The target was a putative transcriptional repressor from Vitreoscilla, possibly a single domain of the protein. Its binding site was formed mainly by helices and the loops beside them, and the binder was a nanobody.

Target sequence: MTTAINRAIEIAGSQAKLAKAIGKTKQTVHSYVKGYIQIAPSTALDIENVTGVSAADLVFEPLRKNRK

Starting nanobody: QVQLQESGGGLVQAGGSLRLSCAASGRTFSSIIMGWFRKAPGKEREFVAAIFLPYLPTYYADSVKGRFAFSRDNAKNTVYLQMNSLKPEDTAVYYCVAKGETDDDGDHHLANTYWGQGTQVTVSS

Co-folded model of the target and the binder:
Amino acid sequence: MTTAINRAIEIAGSQAKLAKAIGKTKQTVHSYVKGYIQIAPSTALDIENVTGVSAADLVFEPLRKNRK
Amino acid sequence: QVQLQESGGGLVQAGGSLRLSCAASGRTFSSIIMGWFRKAPGKEREFVAAIFLPYLPTYYADSVKGRFAFSRDNAKNTVYLQMNSLKPEDTAVYYCVAKGETDDDGDHHLANTYWGQGTQVTVSS
Repeated sequence: MTTAINRAIEIAGSQAKLAKAIGKTKQTVHSYVKGYIQIAPSTALDIENVTGVSAADLVFEPLRKNRK
Repeated sequence: QVQLQESGGGLVQAGGSLRLSCAASGRTFSSIIMGWFRKAPGKEREFVAAIFLPYLPTYYADSVKGRFAFSRDNAKNTVYLQMNSLKPEDTAVYYCVAKGETDDDGDHHLANTYWGQGTQVTVSS
């Protein structure tokens, strides 16, 4: 089970380290992991710039859950 | 509210080309990703391609890399997907999708997703 956000966290080292690198709080990154909030397009680009994880995956992976 | 209108679908023989368009109307966004998903019978909806506006980058599913390409008409708020070297497995309903920043404090609290109605692409052998 390796979502795009979890890959980004692993590369950054921790939720706190990713949050600091992109100008967000650890709580916000935790909310991305749990799916409580969606990652905004500008934030997804920042995460890609820091981690190399595809911004399109960060934004659109949640939409792949919808069937039909 | 944002409305997305797709066009450009149709019937084409394998190896042929089609150009899909997606025109956005309604509100504007300072940061938006636009793209395409497709749904074929018996398959889950899958990501096809996306572009971040106003300034790249572009992203493509592995199955379409080198065959599909984005472009944009800045004057018309329209993105285009040029589909070349079409194969029968590209047959699907193609949906334009957009996701934009909607927040009150410059944060990502309310990012809404907008879908078009779909346009059928059928590739015959």

All structures and binding effects here were computed rather than measured, and may be mistaken. Residues are numbered sequentially along each chain, not by an antibody scheme.

In the starting model, the nanobody's Ile33, Phe37, Phe47, Ala50 and Val97 surrounded target Phe60, while its Phe37, Thr113 and Trp115 lay against target Leu63. Binder Tyr59, Lys99 and Glu101 formed hydrogen bonds to target Glu48, Gln38 and Ser42, respectively. Each trial made its swaps in the current lead, the best design up to that point, and was judged against it.

## Trial 1: I33H+F52V

Binder Ile33, in CDR1, rested on target Pro41 and Phe60, and Phe52, in CDR2, covered target Pro41, Leu45 and Ala55. With histidine and valine in their places, the design was expected to be a weaker binder. It could not be placed reliably on the target. Added polarity beside a hydrophobic patch, loss of the aromatic ring, or both may have been responsible.

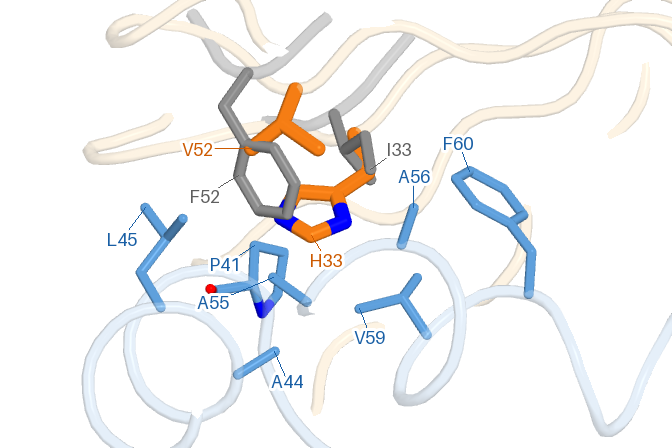
I33H+F52V near target Pro41, Leu45 and Phe60, with old side chains gray, new ones orange and target residues blue. Only one of the repeated predictions is pictured each time, with dashes for its possible hydrogen bonds; the discussion ignores those that don't recur across predictions.

## Trial 2: A50W+H108Q

Tryptophan replaced binder Ala50, a CDR2 residue against target Phe60, and glutamine replaced His108, a CDR3 residue that grazed target Lys24, Ala40 and Thr43. Computed binding went down, and no dependable binding geometry emerged. The bulky indole probably took space needed by target Phe60, although the swaps were not tested separately.

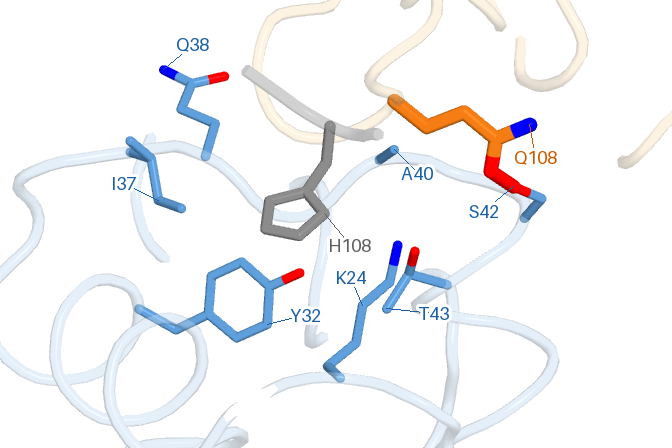
H108Q with target Lys24, Gln38, Ala40 and Thr43.

## Trial 3: K99Y

Binder Lys99, in CDR3, lay against target Gln38 and Val59, hydrogen-bonding to the former and to the backbone of the latter. A tyrosine here ranked about the same and was not kept. It still touched both residues, reached target Ile39 and Pro41, and bonded to the Ile39 backbone instead. One set of interactions apparently made up for the other.

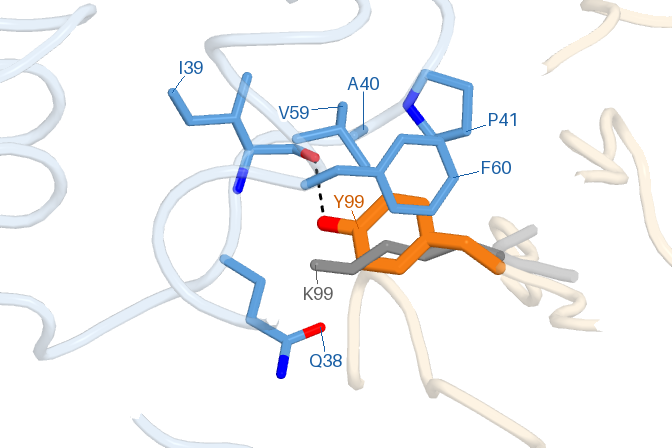
K99Y among target Gln38, Ile39, Pro41 and Val59.

## Trial 4: S31I

Ser31 of the binder's CDR1, which only brushed target Pro41 and Ser42, became isoleucine. Predicted binding was essentially unchanged. The isoleucine found no lasting partner, so its hydrophobic surface probably went unused. Elsewhere, binder Lys99 lost its bond to the target Val59 backbone and Glu101 left target Ala40, at no evident cost.

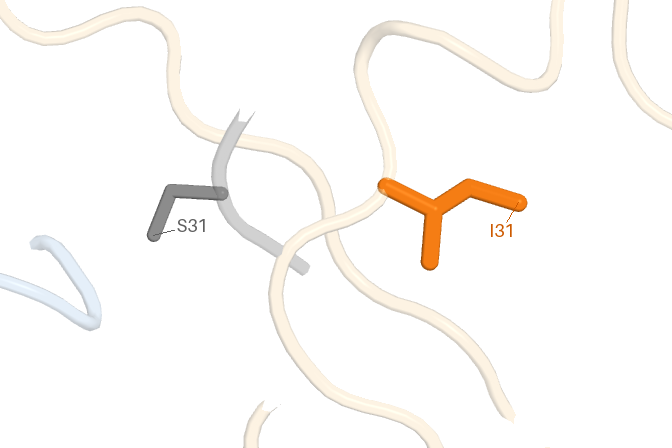
S31I, with the old binder laid onto the new pose and no target residue close enough to draw.

## Trial 5: I32M

The neighboring binder residue, Ile32, had marginal contact with target Pro41 and was exchanged for the more flexible methionine. Expected affinity stayed about level. Met32 made no persistent contact, and binder Ile33 came away from target Pro41, suggesting some tolerance along this edge.

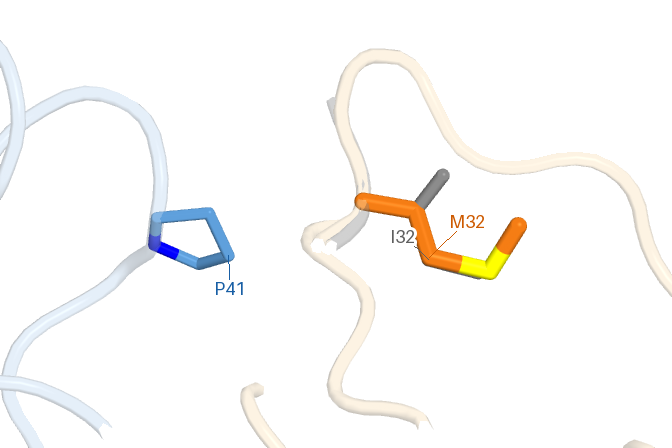
I32M beside target Pro41.

## Trial 6: A111H

Binder Ala111, in CDR3, lightly touched target Gln38. Swapping it for histidine left the ranking much as it was. The imidazole did not settle on the target. Binder Phe47 gained contact with target Ala56, perhaps offsetting the loss of the Lys99 bond to target Val59 and the Glu101 contact with target Ala40.

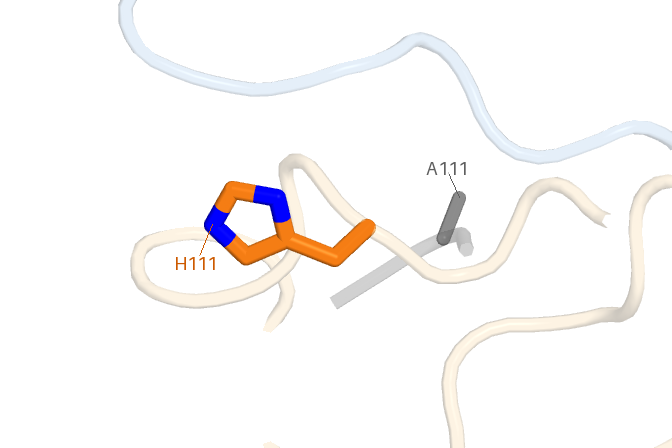
A111H, with the old binder superposed on the new pose and no target residue within drawing range.

## Trial 7: K99R

Arginine took the place of binder Lys99, the partner of target Gln38 and Val59. Computed binding held steady. Arg99 reproduced both the packing and the hydrogen bonds, as might be expected of another long, positively charged donor. Lysine stayed in the current lead.

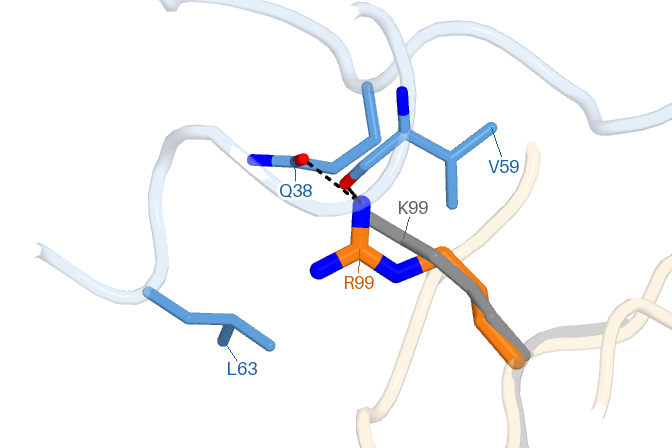
K99R with target Gln38, Val59 and Leu63.

## Trial 8: V97I+T113N

These CDR3 swaps enlarged binder Val97, which touched target Phe60, and put an amide in place of Thr113, which touched target Leu63. The variant was expected to bind about as well as the current lead. Both new residues kept those partners, while binder Trp115 lost touch with Leu63. The site seemed to accommodate these modest changes without profiting from them.

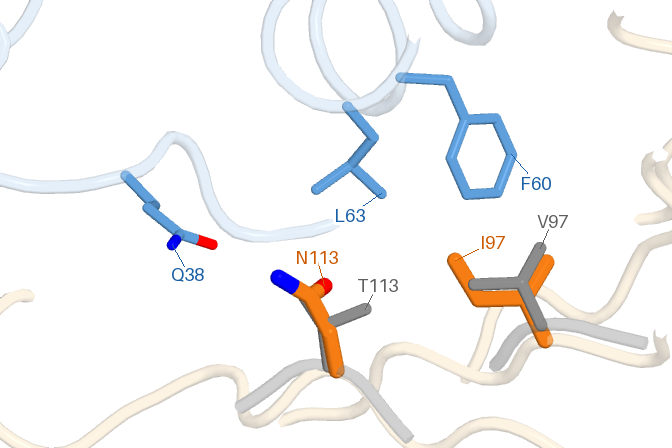
V97I+T113N near target Gln38, Phe60 and Leu63.

## Trial 9: H108V+A111L

Branched hydrophobic side chains replaced binder His108, loosely associated with target Lys24, Ala40 and Thr43, and Ala111, at the fringe of target Gln38. The pair had little predicted effect on binding. Leu111 lay against target Gln38 and Ala40, Val108 skimmed Gln38, and binder Ile33 reached target Ala56. The contacts did not explain why this added packing brought no benefit.

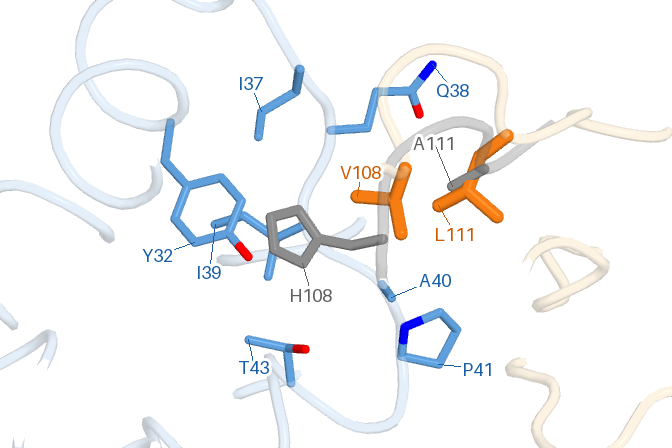
H108V+A111L alongside target Ile37, Gln38, Ala40 and Thr43.

## Trial 10: S31P+P57S

A proline entered CDR1 at binder Ser31, which grazed target Pro41 and Ser42, and another left CDR2 at Pro57, which grazed target Leu45. The design ranked on a par with the current lead. Neither new residue held a contact, and the nanobody shifted. Its Ile32 met target Pro41 and its Phe52 met Ala56, while its Lys99, Glu101 and Thr113 gave up interactions with target Val59, Ala40 and Leu63. Gains and losses may have cancelled.

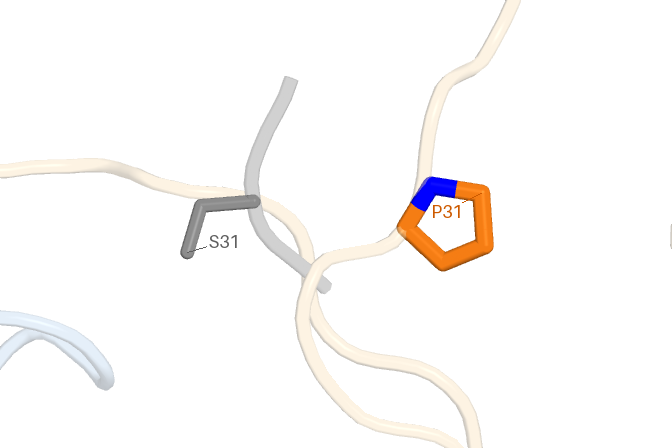
S31P, with the old binder overlaid on the new pose and no target residue near enough to show.

## Trial 11: A50D+V97G

Binder Ala50 and Val97, both lining the pocket for target Phe60, became aspartate and glycine. The swaps were predicted to diminish binding, and the arrangement of the complex became uncertain. Burying a carboxylate against a phenyl ring is costly, and glycine would remove part of the pocket wall, so either could have done the damage.

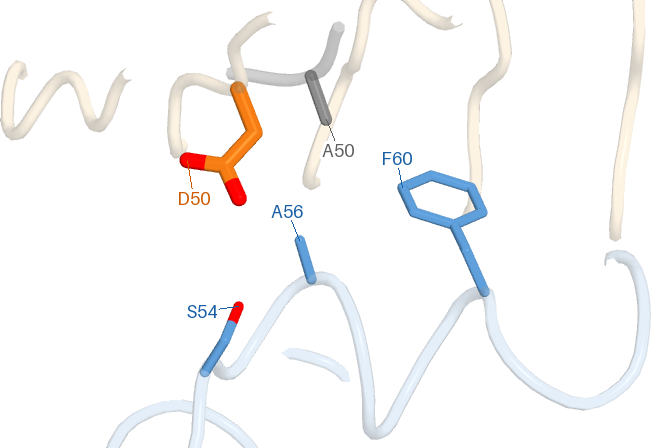
A50D with target Ser54, Ala56 and Phe60.

## Trial 12: Y59V+K99G

Binder Tyr59, in CDR2, hydrogen-bonded to target Glu48 and rested against it and Ala56, while Lys99 engaged target Gln38 and Val59. Shortening them to valine and glycine was expected to reduce affinity. The model gave no trustworthy placement. Neither replacement has a side-chain donor, so lost hydrogen bonds and lost packing were plausible causes.

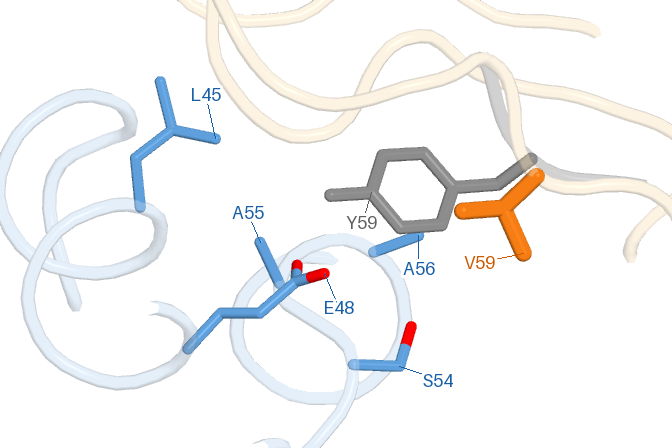
Y59V, with the variant laid onto the earlier design's pose, near target Leu45, Glu48 and Ala56.

## Trial 13: Y55T+A111V

Threonine replaced binder Tyr55, a CDR2 residue with no stable target contact, and valine replaced Ala111, which just reached target Gln38. The pair was predicted to boost binding and displaced the starting design as the current lead.

Val111 nestled against target Gln38 and Ala40, and its backbone hydrogen-bonded to Gln38, while Thr55 brushed target Leu45. Binder Lys99 gained target Phe60 and Leu63, and Glu101 gained Pro41. The β-branched valine may have positioned the backbone for a bond that neither histidine nor leucine had produced, but its share could not be separated from that of Thr55.

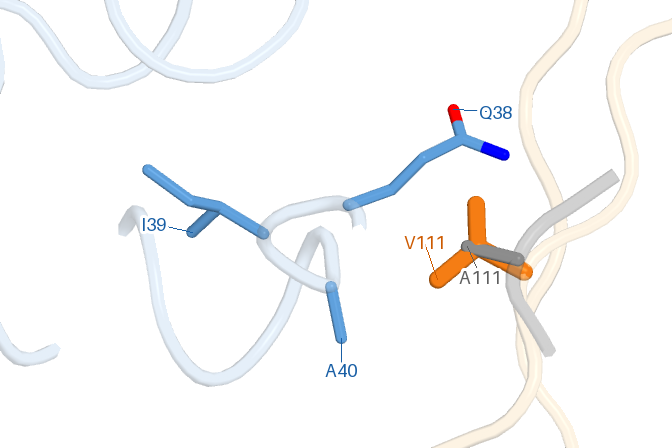
A111V beside target Gln38, Ile39 and Ala40.

## Trial 14: I33L+T113I

Binder Ile33, against target Pro41 and Phe60, became leucine, and Thr113, now only skimming target Gln38 and Leu63, became isoleucine. The variant ranked lower and was dropped. Leu33 added target Val59 to its contacts, and Ile113 leaned on Leu63. Binder Lys99, however, traded packing on target Leu63 for Gln38, and Val111 lost its backbone bond to Gln38. Extra hydrophobic contact may have come at the expense of a well-aligned polar one.

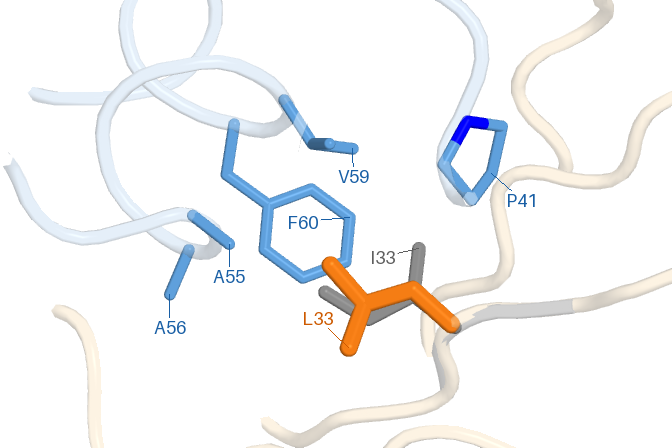
I33L among target Pro41, Val59 and Phe60.

## Trial 15: Y59G+E101Q

Glycine replaced binder Tyr59, the partner of target Glu48 and Ala56. Glutamine replaced Glu101, which lay along target Ala40, Pro41 and Ser42 and bonded to the serine's side chain and backbone. Computed binding went down, with no well-defined complex to inspect. Removing the phenol or neutralizing a strong hydrogen-bond acceptor could each account for this. Both trials that removed Tyr59 fared worse, though neither isolated it.

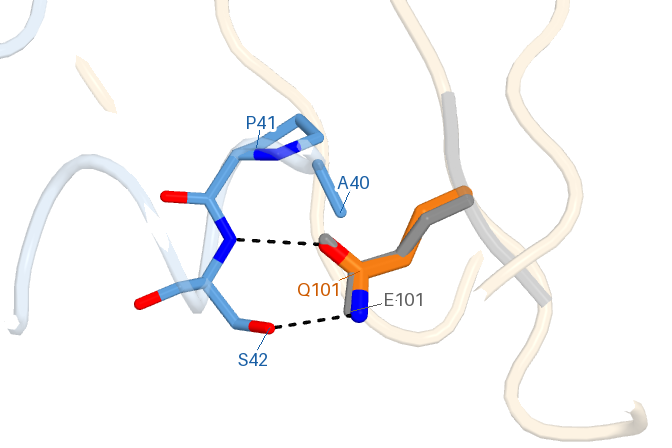
E101Q next to target Ala40, Pro41 and Ser42.

## Trial 16: L56G

Leu56 in the binder's CDR2 had no regular contact with the target and was reduced to glycine. The result was expected to be a stronger binder and became the current lead. Gly56 made no steady contact either, but neighboring Pro57 now rested on target Leu45. The benefit was probably indirect: glycine permits backbone angles unfavorable to other residues and may have let the loop settle more comfortably.

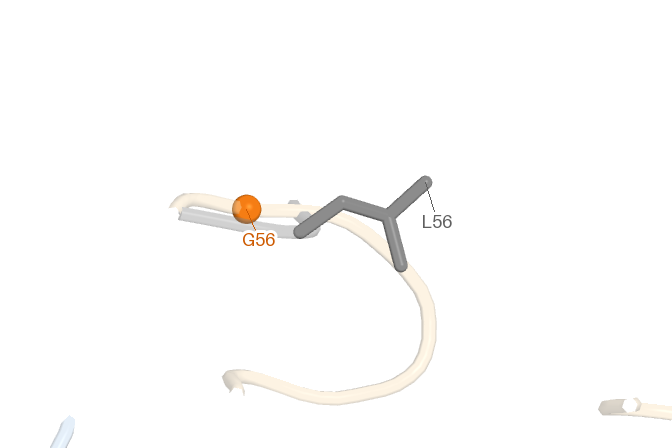
L56G, with no target residue close enough to appear.

## Trial 17: I32A+K99I

Binder Ile32, by now clear of the target, became alanine. Isoleucine replaced Lys99, which bonded to target Gln38 and the Val59 backbone and lay across Val59, Phe60 and Leu63. Together the swaps were expected to reduce affinity, and they were discarded.

Ala32 grazed target Pro41, and Ile99 touched Pro41 and Phe60 without hydrogen bonding. Binder Val111 also lost its bond to target Gluln38. Since tyrosine and arginine had been tolerated at position 99, the missing donor was a likely cause, though Ala32 may have contributed.

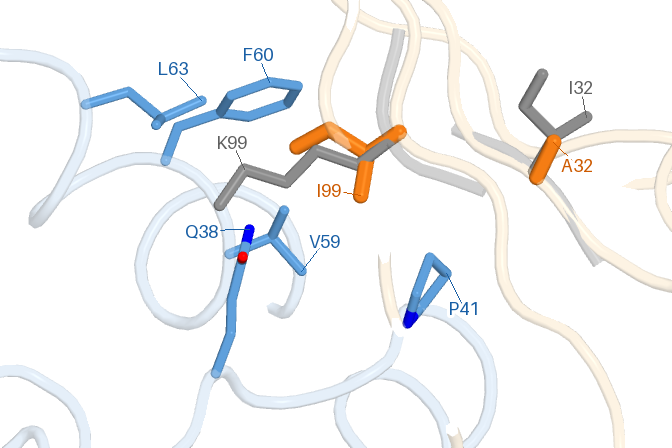
I32A+K99I with target Gln38, Pro41, Val59 and Phe60.

## Trial 18: I33A+D105T

Binder Ile33, still against target Pro41 and Phe60, was trimmed to alanine, and Asp105, a CDR3 residue without a lasting target partner, became threonine. The swaps were expected to enhance affinity, and both were carried forward.

Ala33 kept the same partners, while binder Phe52 extended onto target Ala56 and Val59 and Pro57 left target Leu45. A smaller residue at 33 may have made room for the Phe52 ring, consistent with the poorer showing of variants bearing histidine or leucine there. Thr105 stayed off the target, but an effect of removing the charge could not be excluded.

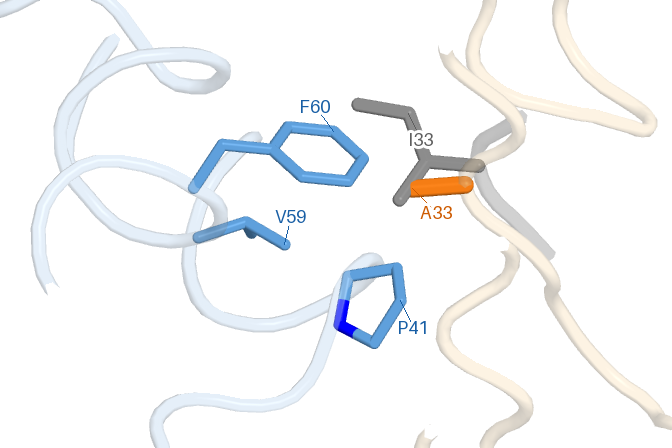
I33A near target Pro41, Val59 and Phe60.

## Trial 19: T58I+L110K

Neither Thr58 in the binder's CDR2 nor Leu110 in its CDR3 consistently touched the target. Changing them to isoleucine and lysine made no clear difference to computed binding, and the current lead stood. Both remained outside the interface, which probably explained the tolerance. Renewed interactions of binder Pro57, Lys99 and Thr113 with target Leu45, Val59 and Leu63, respectively, brought no evident gain.

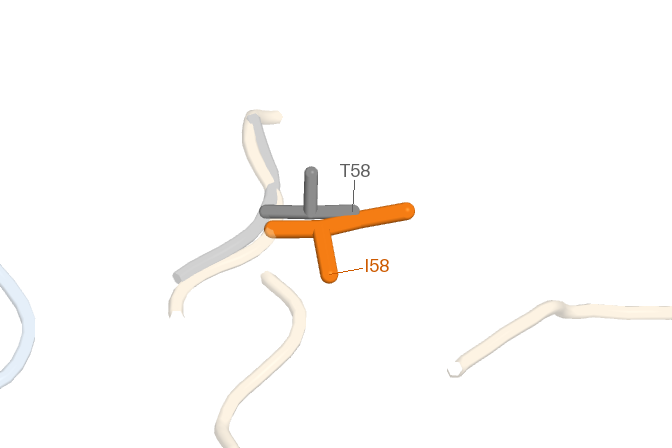
T58I, with no target residue near enough to be drawn.

## What the target favored

The best design came from trial 18. It carried I33A+Y55T+L56G+D105T+A111V, ranked far higher than the start, and had a confidently predicted interface.

Final nanobody: QVQLQESGGGLVQAGGSLRLSCAASGRTFSSIAMGWFRKAPGKEREFVAAIFLPTGPTYYADSVKGRFAFSRDNAKNTVYLQMNSLKPEDTAVYYCVAKGETDDTGDHHLVNTYWGQGTQVTVSS

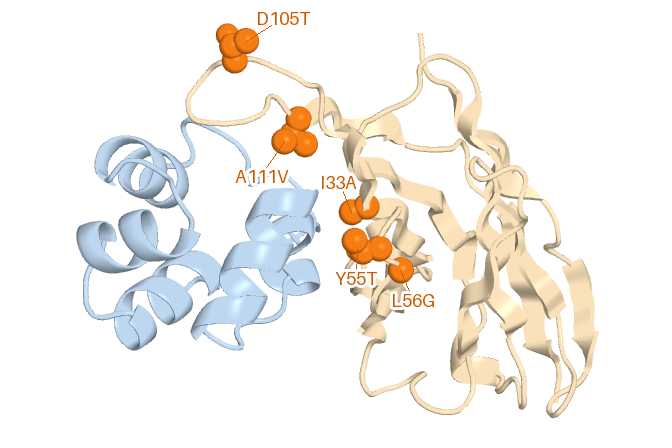
The final complex, with the target pale blue, the binder pale orange and side chains that differ from the start as orange spheres.

The predictions favored a hydrophobic pocket for target Phe60, built from binder Ala33, Phe37, Phe47, Ala50 and Val97. Beside it, binder Phe52 spread over target Pro41, Leu45, Ala55, Ala56 and Val59, and Trp115 met target Leu63. Small side chains at binder positions 33 and 50 appeared to suit this core, as did glycine at 56 in the adjoining loop.

Around the core, the models favored matched hydrogen bonds: binder Tyr59 for target Glu48, Glu101 for target Ser42, a long donor at 99 near target Gln38, and valine at 111 with its backbone bonded to that glutamine. In the final model, binder Thr113 also bonded to Gln38, and Asp107 to target Lys24, Thr25 and Thr28, although Asp107 was never varied.

The predictions disfavored designs that put bulk or charge into the pocket, stripped its walls, or removed the polar partners around it. Those changes all came in pairs, so blame for any single swap remained an inference. Added hydrophobic contact was no guarantee of better predicted binding, least of all when a hydrogen bond to target Gln38 was lost in exchange.